# Mutating a minibinder against a luciferase domain-containing protein

The target is a luciferase domain-containing protein from Actinomycetes, or possibly one domain of it.

Target sequence: MTTLELPRRAGERPRTGPEVPHVQLSQNVPPEITDELKSWMSTALDGAVIKPSEISEPGSLAFFVNGAPGAVLLPPRLDAEFVHVHRDGSLHMALSAGDQASLIDAGWGERHPLYGPVVNVVMLYGPRDRDELEIAKKVVLAAHRYATTG

Starting binder sequence: SYERLKGLSLDEIKFLVILLVAFVAFEEENKDKKFTYEESEENAIKIIDELAKEYPEEAKKVKEHMEKNGYTLLELFEDVKYVY

This is the structural model for those sequences.
């Protein structure tokens, strides 16, 4: 299984909440880039059910496996929601261990402060421009593959 | 808002997520029963008591937090969704 290959993220890591809620607190994430990402996700994630998140602020757009999942996904059900998009442009998602390592090592994300067996959750930092939007798309596709096949 | 979670440690909040996962699984398994609010709270109490065998300190702290503030487990579960 080929692990994500990501270029190093430019600049400093953004500040994030050290506890909960786990939010991105710095670096400008243009709303129009976030809207483009949501629009792309709504058509690119074949078979995903789209509805508000079950584990994020009301109105966060989320994507759910339709059918049997391939992995342990986001709480509370662990078998359905695999990614959601925050108003701040950051995302939480389930990823394979290898892809988590690639994401974190290249500076694109971090583990949720509650990371563990029932919180298989990492953050992808919000894309700041269209080049980073293309990186976010690669990561989101990896999350979808993990959620459907393991 | 996560207002009702203030004062709990990250370990106690992590325990609440574990508890919520177990509670959701139980209610899904029994969805045809159509529990009332009071019955769902009773179900949550049974589950925290079972989980206290594995997480005795966290369960104790959560119960103390509930008693001190007059919170139910269902109210705490509502706030857990804001830990994203």
């Amino acid at each position: 299984m080929t692990t994500l290959e990501l270029p190093r993220r430019a600049g400093e890591r953004p500040r994030t909440g050290p506890e909960v809620p786990h939010v991105q607190l710095s670096q400008n994430v243009p709303p129009e880039i976030t809207d483009e990402l949501k629009s792309w996700m709504s058509t690119a994630l074949d078979g995903a059910v789209i509805k508000p998140s079950e584990i994020s602020e009301p109105g966060s757009l989320a994507f759910f496996v339709n059918g049997a999942p391939g992995a342990v996904l986001l709480p509370p059900r662990l078998d359905a929601e695999f990614v959601h998009v925050h108003r701040d442009g950051s995302l939480h998602m389930a990823l394979s261990a290898g892809d988590q390592a690639s994401l974190i090592d290249a500076g694109w994300g971090e583990r949720h402060p509650l990371y563990g067996p029932v919180v298989n959750v990492v953050m992808l930092y919000g894309p700041r421009d269209r080049d980073e939007l293309e990186i976010a798309k690669k990561v989101v596709l990896a999350a979808h593959r993990y959620a459907t096949t393991g | 808002s996560y207002e009702r979670l203030k004062g709990l440690s990250l370990d106690e909040i992590k325990f609440l997520v574990i508890l919520l996962v177990a509670f959701v699984a139980f209610e899904e398994e029994n969805k045809d029963k159509k529990f009332t609010y009071e019955e769902s709270e009773e179900n949550a109490i049974k589950i925290i008591d079972e989980l206290a065998k594995e997480y005795p300190e966290e369960a104790k702290k959560v119960k103390e937090h509930m008693e001190k503030n007059g919170y139910t487990l269902l109210e705490l579960f509502e706030d857990v969704k804001y830990v994203y």

Nothing here is measured in the laboratory: all structures and outcomes are computed predictions.

## Design 1: Leu10→Phe and Ile13→Ser

Versus the starting binder, this variant with two helix 1 mutations is predicted to bind more weakly. Phe10 meets target Glu19 and Leu114, just as leucine does, and Ser13 rests against Leu114, which isoleucine only grazes. The binder's terminal Tyr84 also changes partners. These contacts offer no clear reason for the decline.

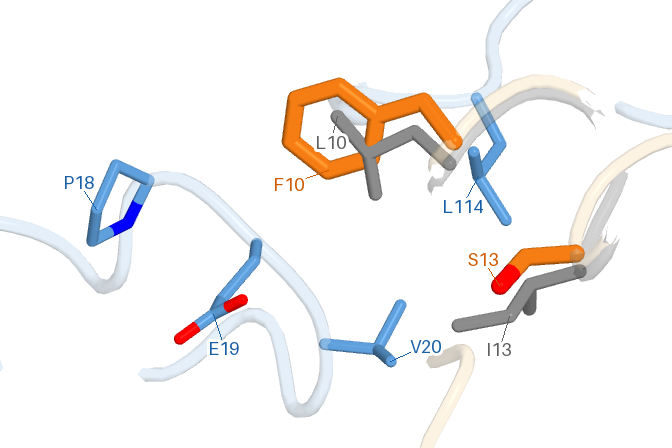
Leu10→Phe and Ile13→Ser beside target Glu19, Val20 and Leu114, with old side chains gray, new ones orange and target residues blue. Each close-up shows one of several predicted models, with close polar atoms joined by dashes; the description keeps to bonds found in a majority of the models.

## Design 2: Leu10→Val and Tyr82→Gln

Predicted affinity for this pair is compromised. The shorter Val10 keeps target Glu19 but no longer reaches Leu114. In helix 4, Tyr82 lies against target Glu57 and Pro58, whereas Gln82 only skims them. Binder Val83 also loses its backbone hydrogen bond to target Hisn112, so several small losses may add up.

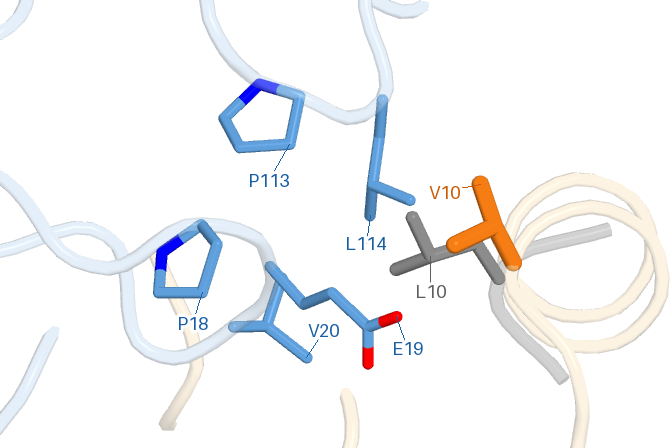
Leu10→Val near target Glu19, Pro113 and Leu114.

## Design 3: Leu10→Tyr and Tyr82→Val

As a result of these mutations, predicted affinity decreases sharply. Tyr10 leaves target Glu19 and hydrogen-bonds to the backbone of target Pro113 and Leu114. Val82 gives up target Glu57 and Pro58, and the neighboring binder Lys81 loses its backbone bond to target Ser56. The new hydrogen bonds apparently cannot make up for a loosened helix 4.

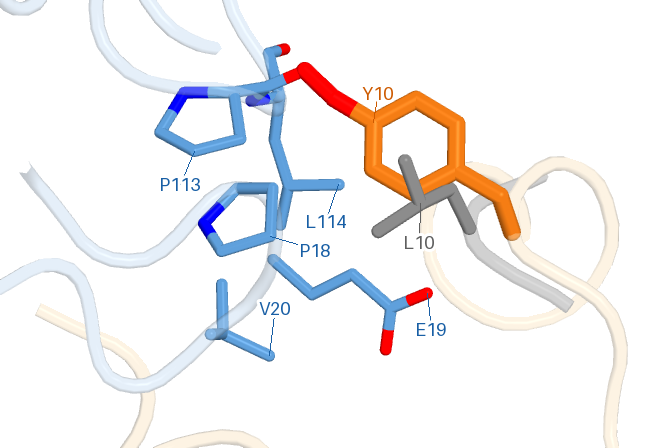
Leu10→Tyr alongside target Glu19, Pro113 and Leu114.

## Design 4: Val21→Ala and Val24→Ile

By the model's reckoning, this variant is a much weaker binder than the current lead, still the starting sequence. Both valines sit in helix 1, with Val21 against target Pro76 and Leu78, and Val24 against Pro76 and Arg77. Ala21 scarcely reaches Pro76, and Ile24 loses Arg77. Poorer coverage of this largely nonpolar target loop is a likely cause.

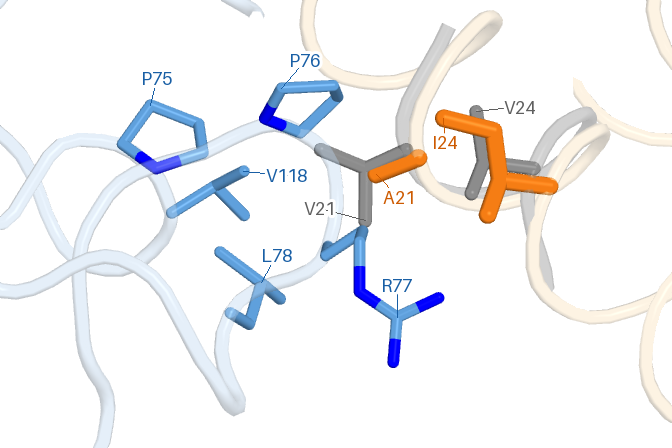
Val21→Ala and Val24→Ile facing target Pro76, Arg77 and Leu78.

## Design 5: Val24→Lys and Lys81→Leu

There is reason to expect that these mutations make binding weaker. Lys24 retains target Pro76 but loses Arg77, whose positive charge it shares. In helix 4, Lys81 touches target Ile55 and bonds backbone to backbone with Ser56, while Leu81 only brushes them. A side-chain mutation can thus cost a main-chain hydrogen bond, presumably by shifting the segment.

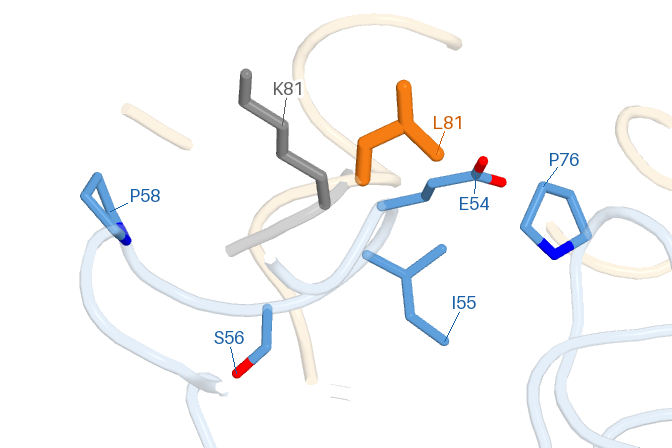
Lys81→Leu near target Ile55, Ser56 and Pro76.

## Design 6: Ile18→Lys and Tyr84→Ile

Versus the current lead, this variant is predicted to be the stronger binder. In helix 1, Lys18 has much less contact with target Val118 than isoleucine does.

At the binder's C-terminus, Tyr84 lies among target Pro21, Val23, Ser56, Glu57, His86 and His92, hydrogen-bonding to His22 and Glu57. Ile84 instead nestles against target Ile55, Pro75, His112 and Val121, with a backbone bond to His92. A compact aliphatic side chain plausibly suits these mostly nonpolar neighbors, although neither mutation is tested alone. Both are carried forward in the new lead.

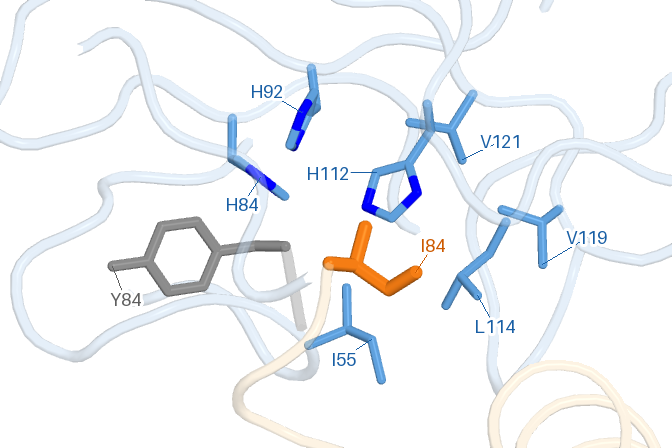
Tyr84→Ile among target Ile55, His92, His112 and Val121.

## Design 7: Val21→Ala and Lys81→Ile

Computed affinity for this combination is severely compromised. In the current lead, Val21 contacts target Pro76, Leu78 and Val118, a patch that alanine's lone methyl group hardly reaches. Ile81 leans on target Ile55 but lacks the backbone bond from Lys81 to target Ser56. Either loss could contribute, and they echo designs 4 and 5.

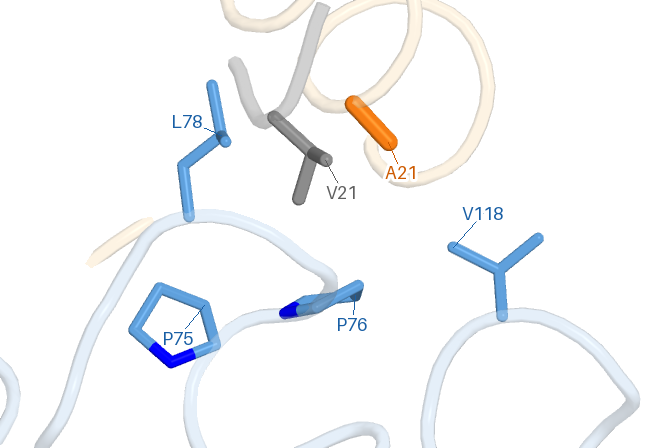
Val21→Ala opposite target Pro76, Leu78 and Val118.

## Design 8: Lys14→Trp and Val24→Met

With these two helix 1 mutations, modelled affinity decreases greatly. Trp14 keeps lysine's contact with target Leu114 and adds Pro117, while Met24 touches target Pro76 as valine does. The contacts do not explain the drop, but they show that touching more of the target need not improve a design.

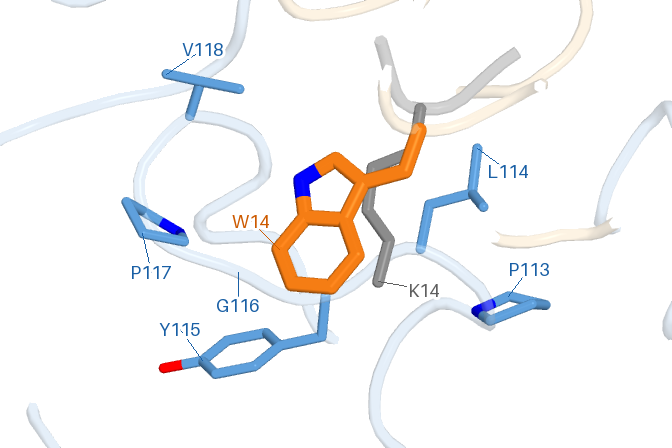
Lys14→Trp beside target Leu114, Tyr115 and Pro117.

## Design 9: Val21→Phe and Glu28→Phe

The model rates this variant a far weaker binder than the current lead. It cannot be placed reliably on the target, so its contacts are unknown. In the lead, Val21 fits against target Pro76, Leu78 and Val118, and Glu28, farther along helix 1, forms a salt bridge with target Arg77. Phenylalanine cannot form that bridge, and its ring may be too bulky at position 21.

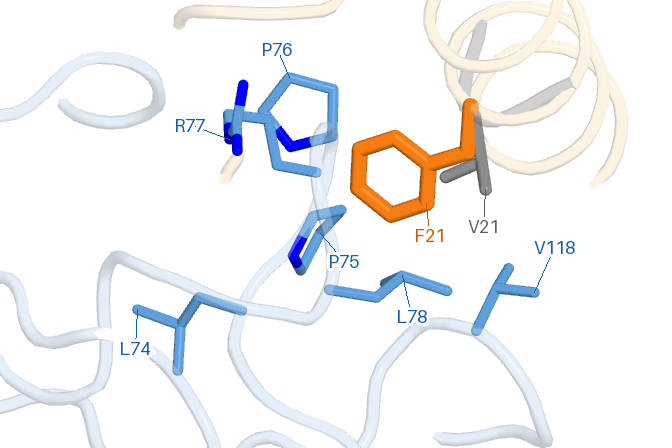
Val21→Phe, laid onto the earlier design's pose, near target Pro76, Leu78 and Val118.

## Design 10: Val83→Trp and Ile84→Ser

These mutations in the binder's terminal loop are expected to weaken binding. Trp83 stays on target Val20 but loses valine's backbone bond to His112. Ser84 abandons isoleucine's packing against target Ile55, Pro75, His112 and Val121, and hydrogen-bonds with His22, Ile55, His86 and His92. Polar groups must shed water to make such bonds, which may make this a poor exchange.

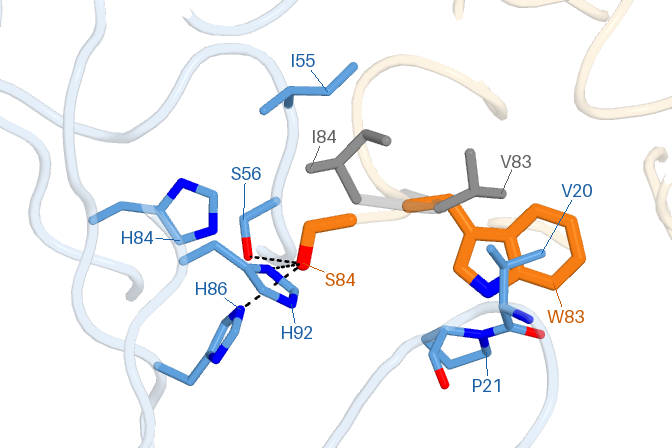
Val83→Trp and Ile84→Ser with target Val20, Ile55, His86 and His92.

## Design 11: Val21→Met and Tyr82→Arg

Compared with the current lead, this variant is predicted to be the weaker binder. Met21 keeps valine's partners and adds target Pro75, and Arg82 rests on target Pro58 as tyrosine does. Binder Val17, however, loses target Val119. The longer methionine may nudge helix 1 aside, though the contacts leave the cause uncertain.

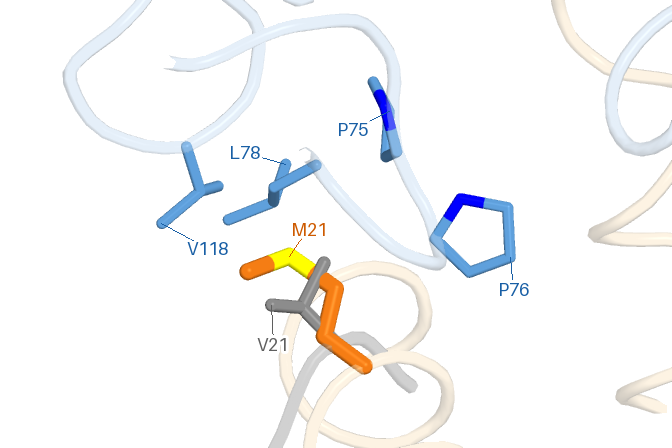
Val21→Met next to target Pro75, Pro76, Leu78 and Val118.

## Design 12: Lys14→Gly and Tyr82→Gln

Predicted affinity for this pair is improved. Gly14 surrenders most of lysine's contact with target Leu114, while Gln82 exchanges tyrosine's packing on target Pro58 for a backbone-to-backbone bond with Glu57. New backbone bonds also join binder Lys81 to target Ile55 and binder Ile84 to target His112, the latter replacing the bond from Val83. In helix 1, Ile13 moves from target Leu114 to Val20.

Closer backbone pairing at the binder's C-terminus may explain the gain. Gln82 makes no such bond in design 2, so its effect seems to depend on the rest of the sequence. Both mutations are carried forward in the new lead.

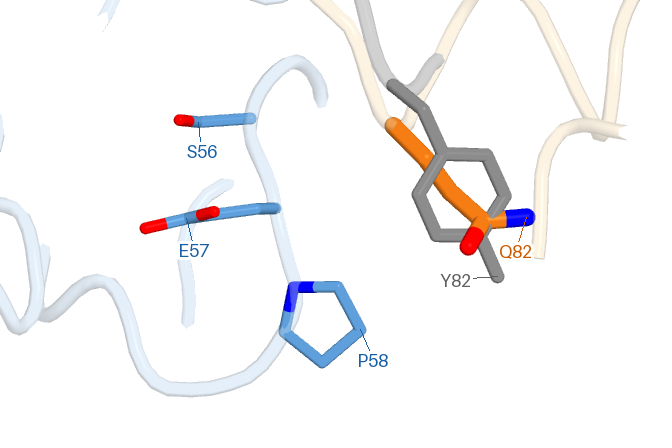
Tyr82→Gln alongside target Ser56, Glu57 and Pro58.

## Design 13: Leu20→Met and Glu28→Arg

After these helix 1 mutations, computed affinity holds about level, and the current lead is kept. Met20 preserves leucine's contact with target Pro76. Arg28 replaces the salt bridge to target Arg77 with an encounter between like charges, but finds a new bridge to target Asp79. One ion pair may roughly compensate for the other.

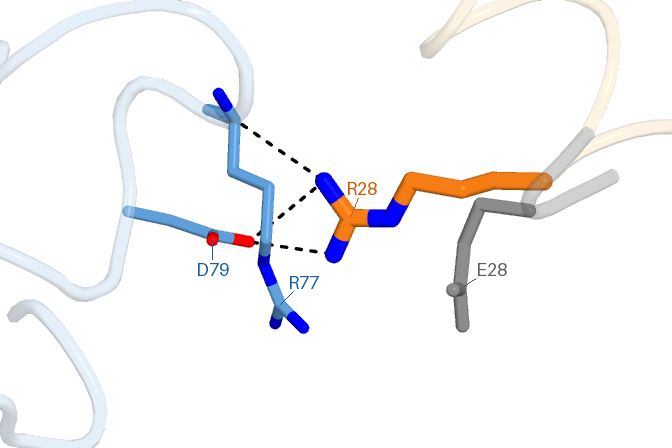
Glu28→Arg near target Arg77 and Asp79.

## Design 14: Ile13→Leu and Leu20→Arg

By the model's reckoning, this variant binds more weakly than the current lead. Leu13 switches from target Val20 to Leu114, and Arg20 keeps target Pro76 while bonding to the backbone of Glu54. Although some packing is gained elsewhere, binder Gln82 and Ile84 lose their backbone bonds to target Glu57 and His112, respectively. Those losses may outweigh the additions.

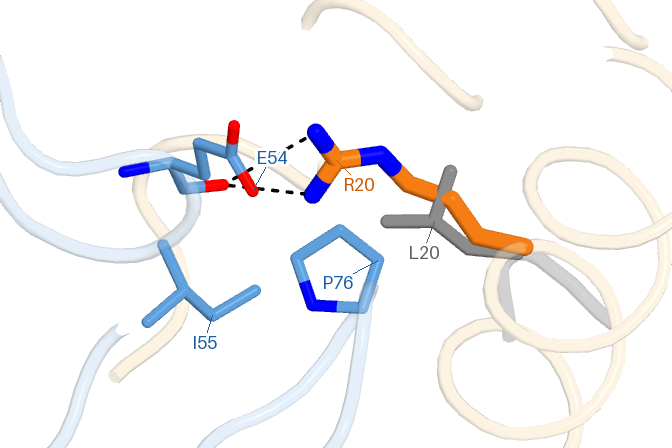
Leu20→Arg beside target Glu54, Ile55 and Pro76.

## Design 15: Val21→Phe and Val83→Leu

There is reason to expect much weaker binding from this pair. Leu83 keeps valine's contacts with target Val20 and Pro21. Phe21 leaves target Pro76 and Val118 to lie on Arg77 and Leu78, and binder Val24 loses Arg77. Together with design 9, this suggests that an aromatic ring fits poorly at position 21.

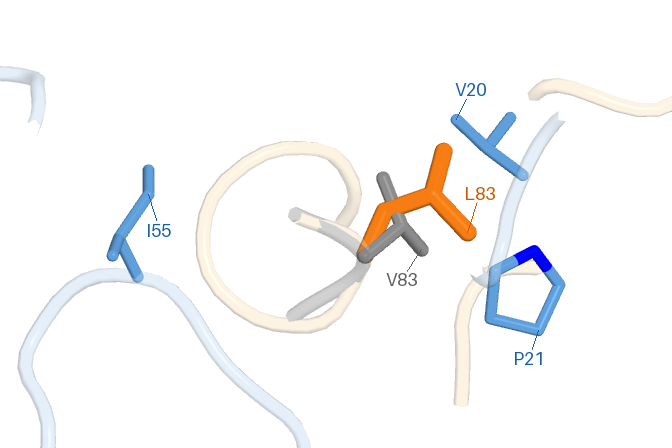
Val83→Leu near target Val20, Pro21 and Ile55.

## Design 16: Lys18→Arg and Leu20→Arg

Versus the current lead, the double arginine variant is predicted to bind less well. Arg18 makes fuller contact with target Val118 than lysine does, and Arg20 stays on target Pro76. As in design 14, binder Gln82 and Ile84 lose their backbone bonds to target Glu57 and His112, although Val83 regains one to His112. The shared Arg20 may be unsettling the binder's C-terminus.

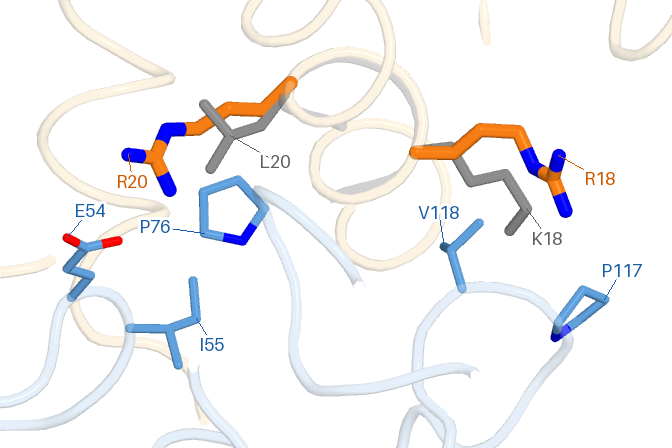
Lys18→Arg and Leu20→Arg with target Glu54, Pro76 and Val118.

## Design 17: Lys81→Thr and Ile84→Gln

Modelled affinity for these mutations is severely compromised. Thr81 loses the backbone bonds that Lys81 makes with target Ile55 and Ser56. Gln84 still touches Ile55 and gains a backbone bond to Ser56, but forfeits isoleucine's packing on target His112 and its bonds to Ile55, His92 and His112. Loosening both ends of this short segment probably accounts for the large decline.

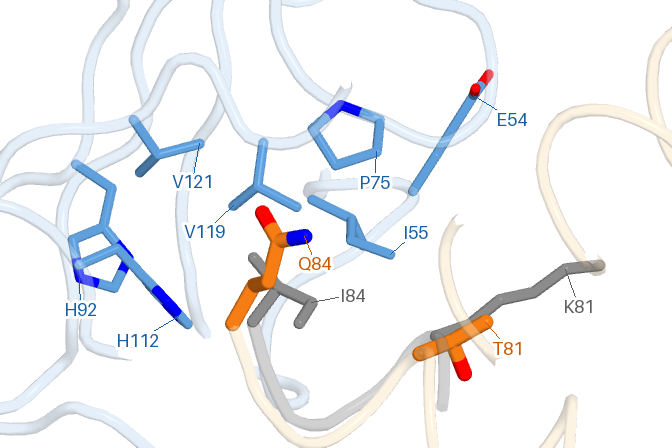
Lys81→Thr and Ile84→Gln among target Ile55, His92 and His112.

## The final design and what the target wants

Design 12 is the best overall and is predicted to bind far better than the starting sequence. It carries Lys14→Gly, Ile18→Lys, Tyr82→Gln and Tyr84→Ile.

Final binder sequence: SYERLKGLSLDEIGFLVKLLVAFVAFEEENKDKKFTYEESEENAIKIIDELAKEYPEEAKKVKEHMEKNGYTLLELFEDVKQVI

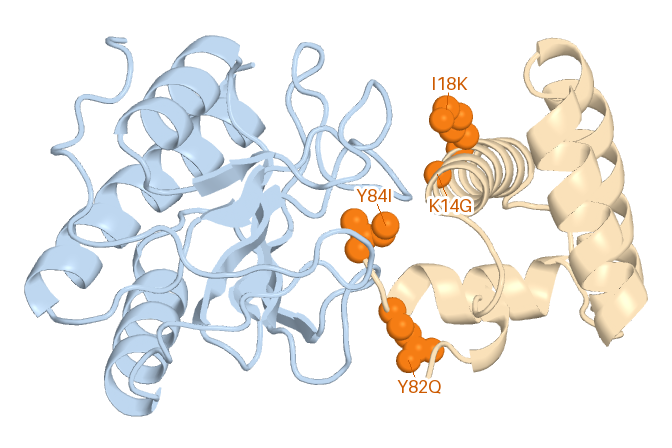
The final complex, with the target pale blue, the binder pale orange and side chains that differ from the start as orange spheres.

The predictions favor a binder that holds this target in two places, although every design changes two residues, so single-position preferences are inferences. Along helix 1, they favor moderately sized aliphatic side chains: Leu10 and Ile13 against target Glu19, Val20 and Leu114, and Val17, Leu20, Val21 and Val24 over the target loop from Pro75 to Leu78. Valine appears especially well matched to position 21. Position 28 seems to accept either charge, pairing with target Arg77 or Asp79.

At the C-terminus, they favor Lys81 and Gln82 pairing their backbones with target Ile55 to Glu57, Val83 covering target Val20 and Pro21, and a compact, nonpolar Ile84 against target Ile55 and His112. They argue against shrinking or enlarging Val21, replacing Leu10 or Lys81, placing arginine at position 20, or making position 84 polar. New side-chain contacts are generally disfavored when they come at the expense of the terminal backbone pairing.